# Designing a minibinder for a Treponema pyrophosphokinase

The target is 2-amino-4-hydroxy-6-hydroxymethyldihydropteridine pyrophosphokinase from Treponema sp.

Target sequence: MQEEKTRRRSQSVVLGLGSNRSFAFQGKNLGPLEILERACQALSGIFLPESFSYSSVYKTKAMYYENQADFYNMVVIGDYAGDPQSLLKKTQEIERLFGRDRTREIPKGPRSLDIDIVLFYDEIVQSPLLEIPHPRIKERAFVLLPLLELLPESADPISGQLFKESLDLLAQEDIEIHKINII

Starting binder sequence: MPEFFSLIERFKKLSEEDQREAMELLEDFFEDDYKYYKAMGFSEKEIKELMFYFFDSLLFLFEER

Every structure and binding effect here is inferred by computation, not observed in an experiment.

## 1. Y37->F and R65->N

Suppose we can only afford mutants that improve binding. Does Y37->F with R65->N qualify?

Prediction: It doesn't; binding falls far below that of the template, our best design so far.

Binder Y37, in helix 2, rests against target A81, while R65, at the binder's tail, forms a salt bridge with target E37. Phenylalanine drops a hydroxyl and asparagine drops the charge. Losing the bridge may matter, but the mutant cannot be placed reliably on the target. We keep the starting design.

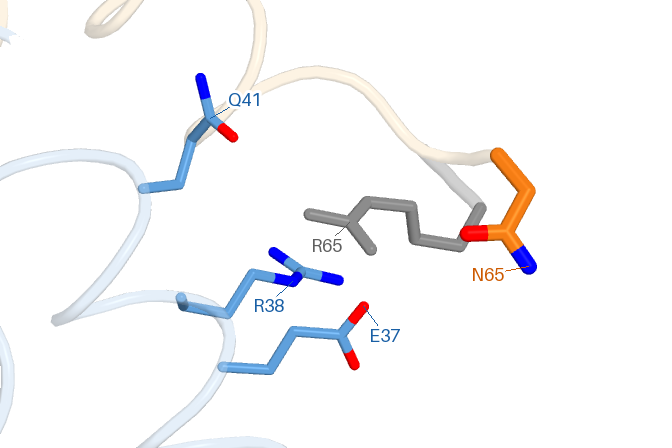
R65->N near target E37, R38 and Q41, with the old side chain gray, the new one orange and target residues blue. Only one of the repeated predictions is pictured each time, with dashes for its possible hydrogen bonds; the description keeps to bonds found in a majority of the models.

## 2. L61->W and F62->T

True or false: L61->W with F62->T would cost the binder some of its binding.

Prediction: True, and the loss is large.

In binder helix 3, L61 nestles among target R38, A42, L97 and F98, and F62 lies against target F25. Tryptophan may be too bulky for the first site and threonine too small for the second. No dependable pose emerges to test either idea.

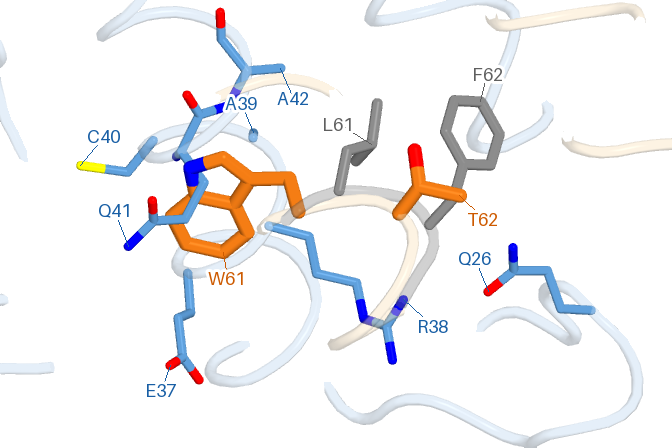
L61->W and F62->T laid onto the template's pose, near target Q26, R38, Q41 and A42.

## 3. L50->A, L61->V and R65->N

What do L50->A, L61->V and R65->N do to the interaction?

Prediction: They loosen it greatly.

Binder L50, in helix 3, covers target loop residues L48 and P49. This mutant trims both leucines and again removes the charge that pairs with target E37. Its placement is uncertain, so we cannot apportion blame.

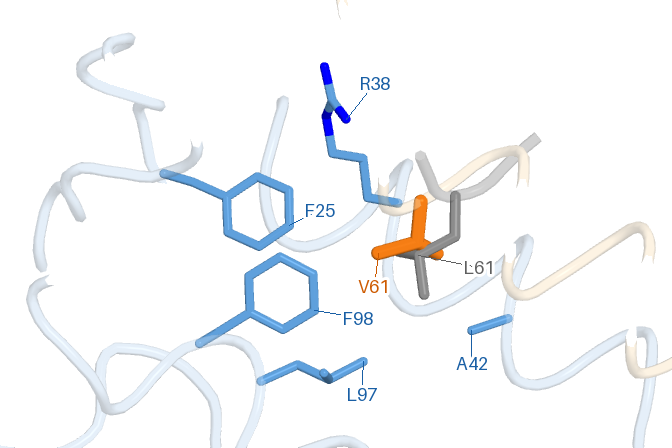
L61->V among target F25, R38, A42, L97 and F98.

## 4. F29->I and Y36->D

If only gains are worth paying for, does F29->I with Y36->D make the cut?

Prediction: No; binding goes down.

In binder helix 2, F29 contacts target I46, K90, E93 and I94, whereas isoleucine reaches only K90. Binder Y36 lies over target A81 and G82 and hydrogen-bonds to D83, while aspartate keeps just G82. The binder's R65 bridge also disappears. Reduced coverage of the target plausibly explains the decline.

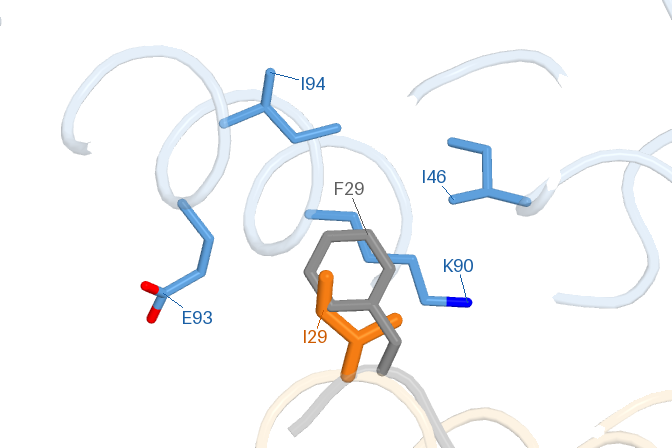
F29->I beside target I46, K90, E93 and I94.

## 5. E31->K and D33->H

True or false: E31->K with D33->H would weaken binding.

Prediction: True; binding weakens.

These acids in binder helix 2 pair with target K89 and K90, respectively. The new lysine finds no stable partner, and the binder adopts a different pose, with histidine against target L97. Removing negative charge opposite the lysines probably undermines the original arrangement.

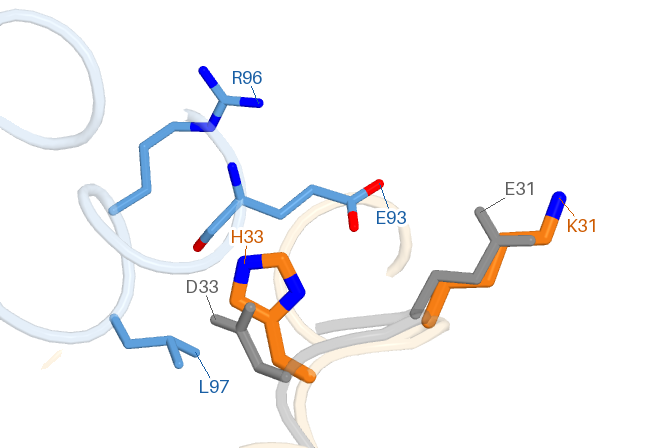
D33->H and E31->K with the old binder laid onto the new pose, near target E93, R96 and L97.

## 6. E24->Y and D28->F

How does the interaction respond to E24->Y with D28->F?

Prediction: It tightens.

In binder helix 2, E24 has no lasting contact and D28 sits close to target E93, a like charge. Now tyrosine lies against E93, and phenylalanine against K89 and E93. Charged side chains have hydrocarbon stems that rings can cover, so the pair likely trades repulsion for packing. Although binder Y36 loses its hydrogen bond to target D83, this mutant becomes the template.

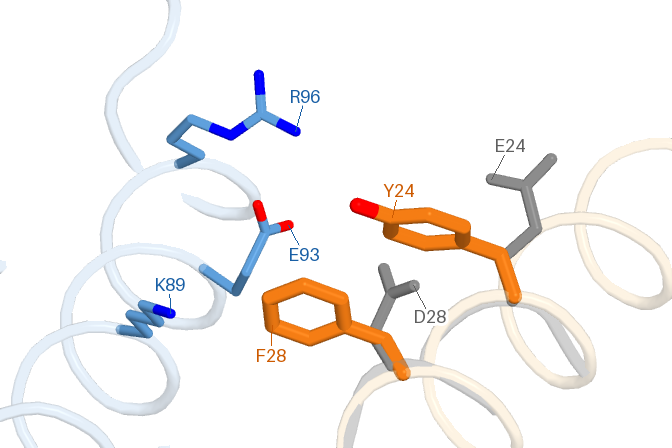
D28->F and E24->Y facing target K89, E93 and R96.

## 7. F29->L and L61->V

Our budget covers improvements only. Does F29->L with L61->V qualify?

Prediction: It qualifies; binding goes up.

Binder L29 gives up target I46 and I94 but keeps K90 and E93 and adds K89. Binder V61 retains the backbone hydrogen bond to target R38 and touches Q41, A42 and F98. Elsewhere, binder D32 pairs with target K89, and binder Y36 regains target D83. Smaller side chains may let the helices settle better. Valine also featured in mutant 3, so its companions or the template matter. Both replacements carry forward.

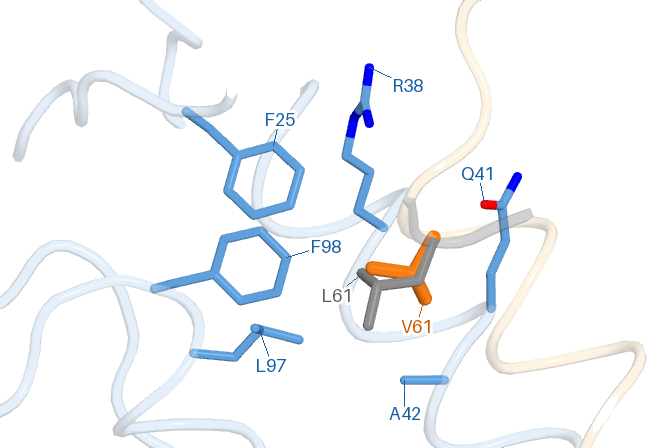
L61->V among target R38, Q41, A42 and F98.

## 8. Y24->Q and F54->E

True or false: Y24->Q with F54->E would sacrifice binding.

Prediction: True, by a wide margin.

Glutamine at binder position 24 lets go of target E93. Binder F54, in helix 3, covers target G45 and I46, but glutamate only grazes G45. A charge probably suits this nonpolar helix surface poorly. The pose shifts, and binder E21 and L29 lose packing as well.

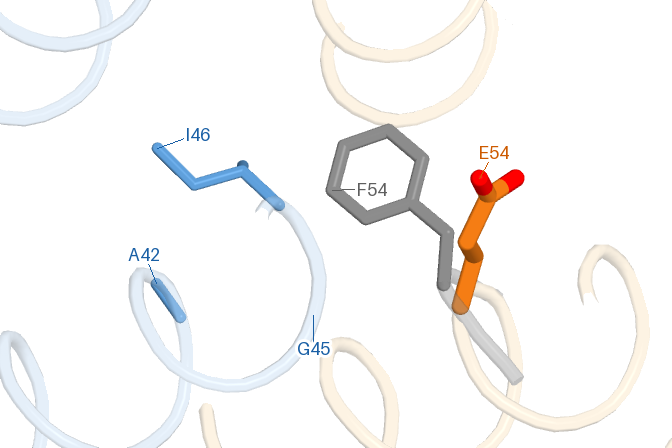
F54->E opposite target A42, G45 and I46.

## 9. D33->N, F42->Y and F60->M

What happens to the interaction with D33->N, F42->Y and F60->M?

Prediction: It grows stronger.

Binder N33 exchanges the salt bridge with target K90 for hydrogen bonds to the backbone of G45 and F47, plus contact with L48. Unlike aspartate, its amide can donate hydrogen bonds. Binder M60, in helix 3, settles against target Q41, which phenylalanine only brushed. In the binder's loop, Y42 loses a faint touch on target L48.

The pose shifts, bringing binder F28 onto target K90 and binder L29 onto target I46. No replacement can claim the gain alone, and all three enter the template.

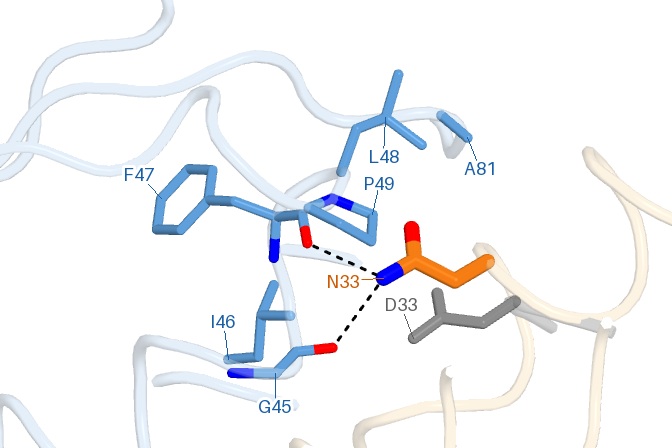
D33->N with the old binder laid onto the new pose, near target G45, F47 and L48.

## 10. Y24->N and R65->E

Would Y24->N with R65->E earn a place on a budget reserved for gains?

Prediction: It wouldn't; binding drops sharply.

Binder N24 loses the ring's contact with target E93. Binder R65 pairs with target E37 despite the nearby positive R38, but glutamate engages neither. The salt bridge from binder E21 to target R96 also goes. Both shortened side chains plausibly contribute.

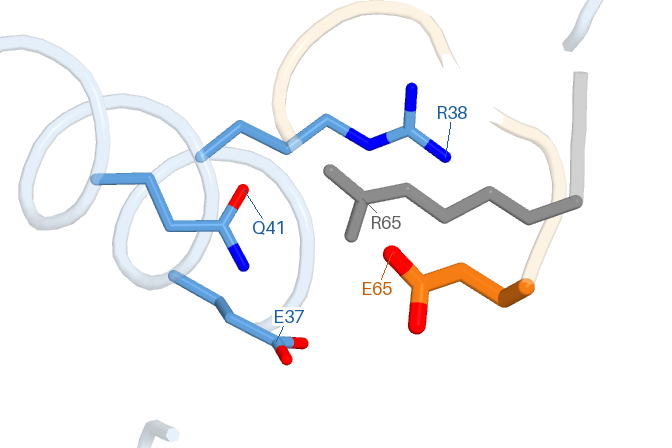
R65->E near target E37, R38 and Q41.

## 11. Y36->G and S57->A

True or false: Y36->G with S57->A would reduce binding.

Prediction: True, and substantially.

Binder Y36 now spans target L48 and A81, whereas glycine scarcely reaches A81 and tends to destabilize helices. Position 57, in binder helix 3, only skims target Q41 and S44 with either side chain. Despite new hydrogen bonds to target K90, binder F28 and L29 lose packing. The missing ring is the likelier cause.

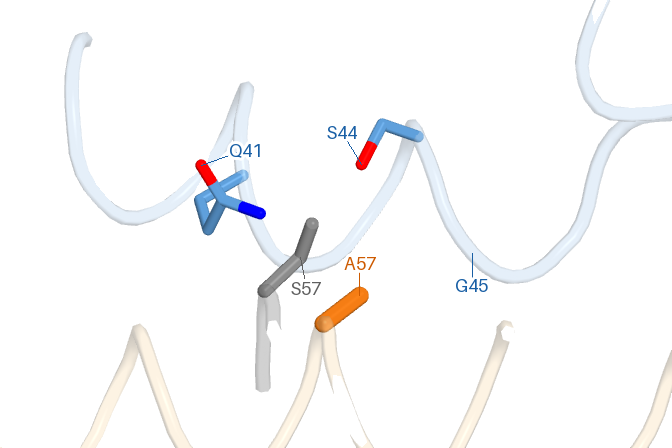
S57->A near target Q41, S44 and G45.

## 12. Y36->H and F62->I

What effect do Y36->H and F62->I have on the interaction?

Prediction: They loosen it considerably.

Binder H36 keeps target A81 but loses L48. Binder F62 lies against target F25 and L97, with a backbone hydrogen bond to Q26, while isoleucine merely brushes L97. Binder D18 also releases target Q26. Each replacement seems too short to cover the original surface.

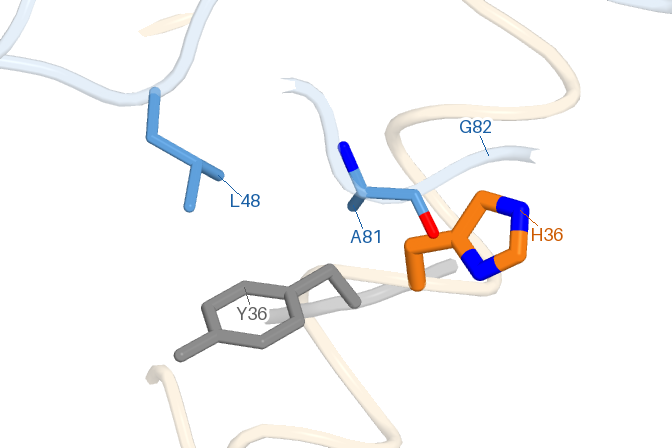
Y36->H beside target L48, A81 and G82.

## 13. D32->E and L50->A

We are still paying only for improvements. Does D32->E with L50->A qualify?

Prediction: No; binding declines.

Binder D32, in helix 2, fits against target Y80, A81 and G82, hydrogen-bonds to Y80 and pairs with K90. The longer glutamate keeps the salt bridge but loses the hydrogen bond and A81. Binder position 50 hardly contacts target P49 either way, yet binder Y37 slips off target L48. Perhaps leucine supports that part of the binder.

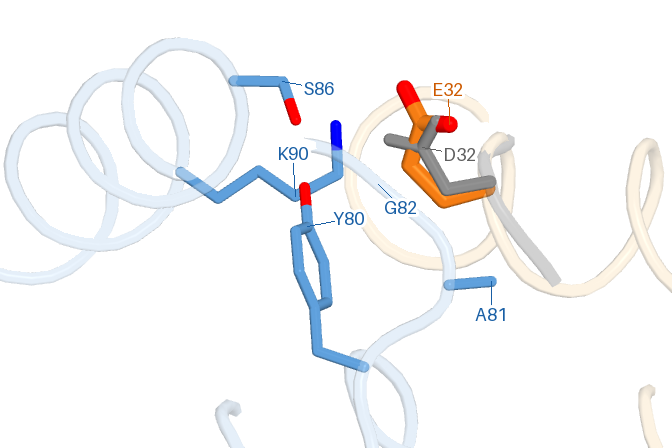
D32->E among target Y80, A81, G82 and K90.

## 14. E27->I, L29->I and M40->Q

True or false: E27->I, L29->I and M40->Q together would give up some binding.

Prediction: True; binding is lower.

All three sit in binder helix 2. Position 27 stays clear of the target, and Q40 gains a hydrogen bond to the backbone of target A81. However, I29 loses target I94, binder F28 leaves target K90, and binder D32 loses its hydrogen bond to target Y80. As in mutant 4, isoleucine's branch near the backbone may fit poorly here.

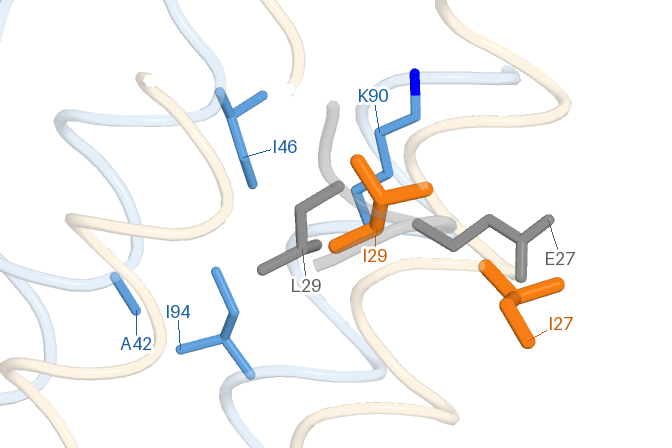
L29->I and E27->I with target I46, K90 and I94.

## 15. E21->G and Y36->W

Where do E21->G and Y36->W leave the interaction?

Prediction: They leave it much looser.

Binder E21, in helix 2, pairs with target R96 and leans on L97, although it sits near the acidic E93. Glycine abandons these contacts. Binder W36 leaves target L48 for Y80, A81 and G82, while binder D32 loses its hold on Y80 and G82. The larger ring may be crowding out its neighbor.

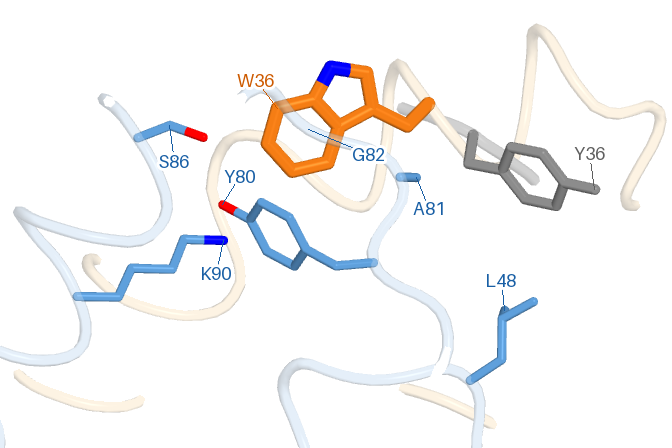
Y36->W near target L48, Y80, A81 and G82.

## 16. E21->Y and F62->Y

With money only for stronger binders, would we order E21->Y with F62->Y?

Prediction: We wouldn't; binding falls steeply.

Binder Y21 cannot form a salt bridge with target R96, and binder Y62 adds a hydroxyl to the ring that sits by target F25 and L97. Either could hurt, but without a trustworthy pose the cause stays open.

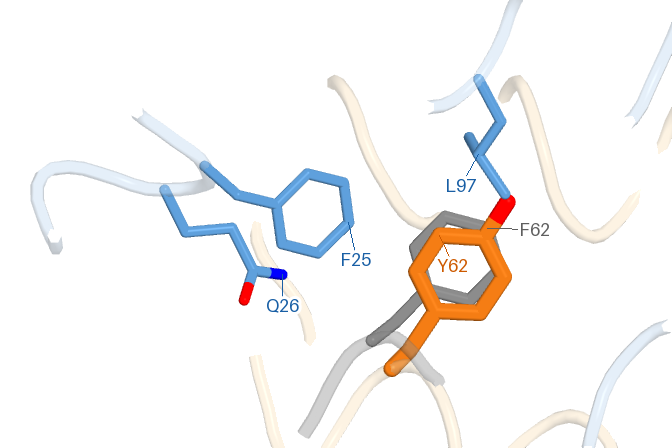
F62->Y laid onto the template's pose, near target F25, Q26 and L97.

## What the target wants

The best design is mutant 9, carrying E24->Y, D28->F, F29->L, D33->N, F42->Y, F60->M and L61->V. Its interface is modelled with confidence, and it is predicted to bind far better than the start.

Final binder sequence: MPEFFSLIERFKKLSEEDQREAMYLLEFLFEDNYKYYKAMGYSEKEIKELMFYFFDSLLMVFEER

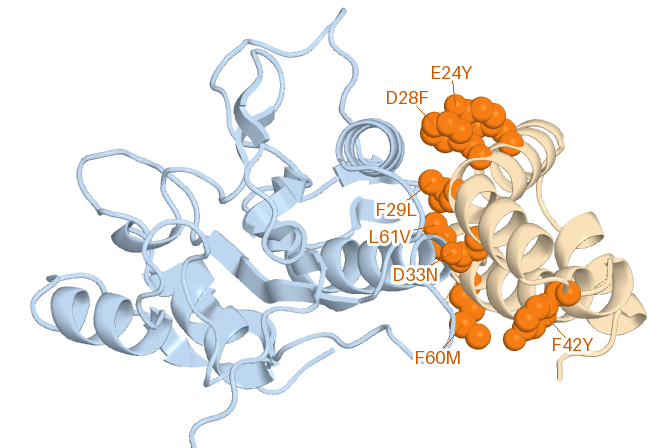
The final complex, with the target pale blue, the binder pale orange and side chains that differ from the start as orange spheres.

Because replacements always came in groups, these preferences are inferences. Along binder helix 2, the predictions favor aromatics at 24 and 28 over target K89, K90 and E93, and leucine at 29 against I46 and I94. They favor acids at 21 for target R96 and at 31 and 32 for K90. Toward the target's loops, short D32 suits Y80, the N33 amide suits the backbone of G45 and F47, and Y36 spans L48 and A81.

From binder helix 3 onward, they favor nonpolar F54, M60 and V61 along the target helix running from R38 to G45, phenylalanine at 62 against target F25 and L97, and arginine at 65 for target E37.

The predictions argue against small polar residues at binder position 24, isoleucine at 29 and charge at 54. They also discourage disturbing E21, Y36, L50, F62 or R65, since every mutant that does so is expected to bind less well.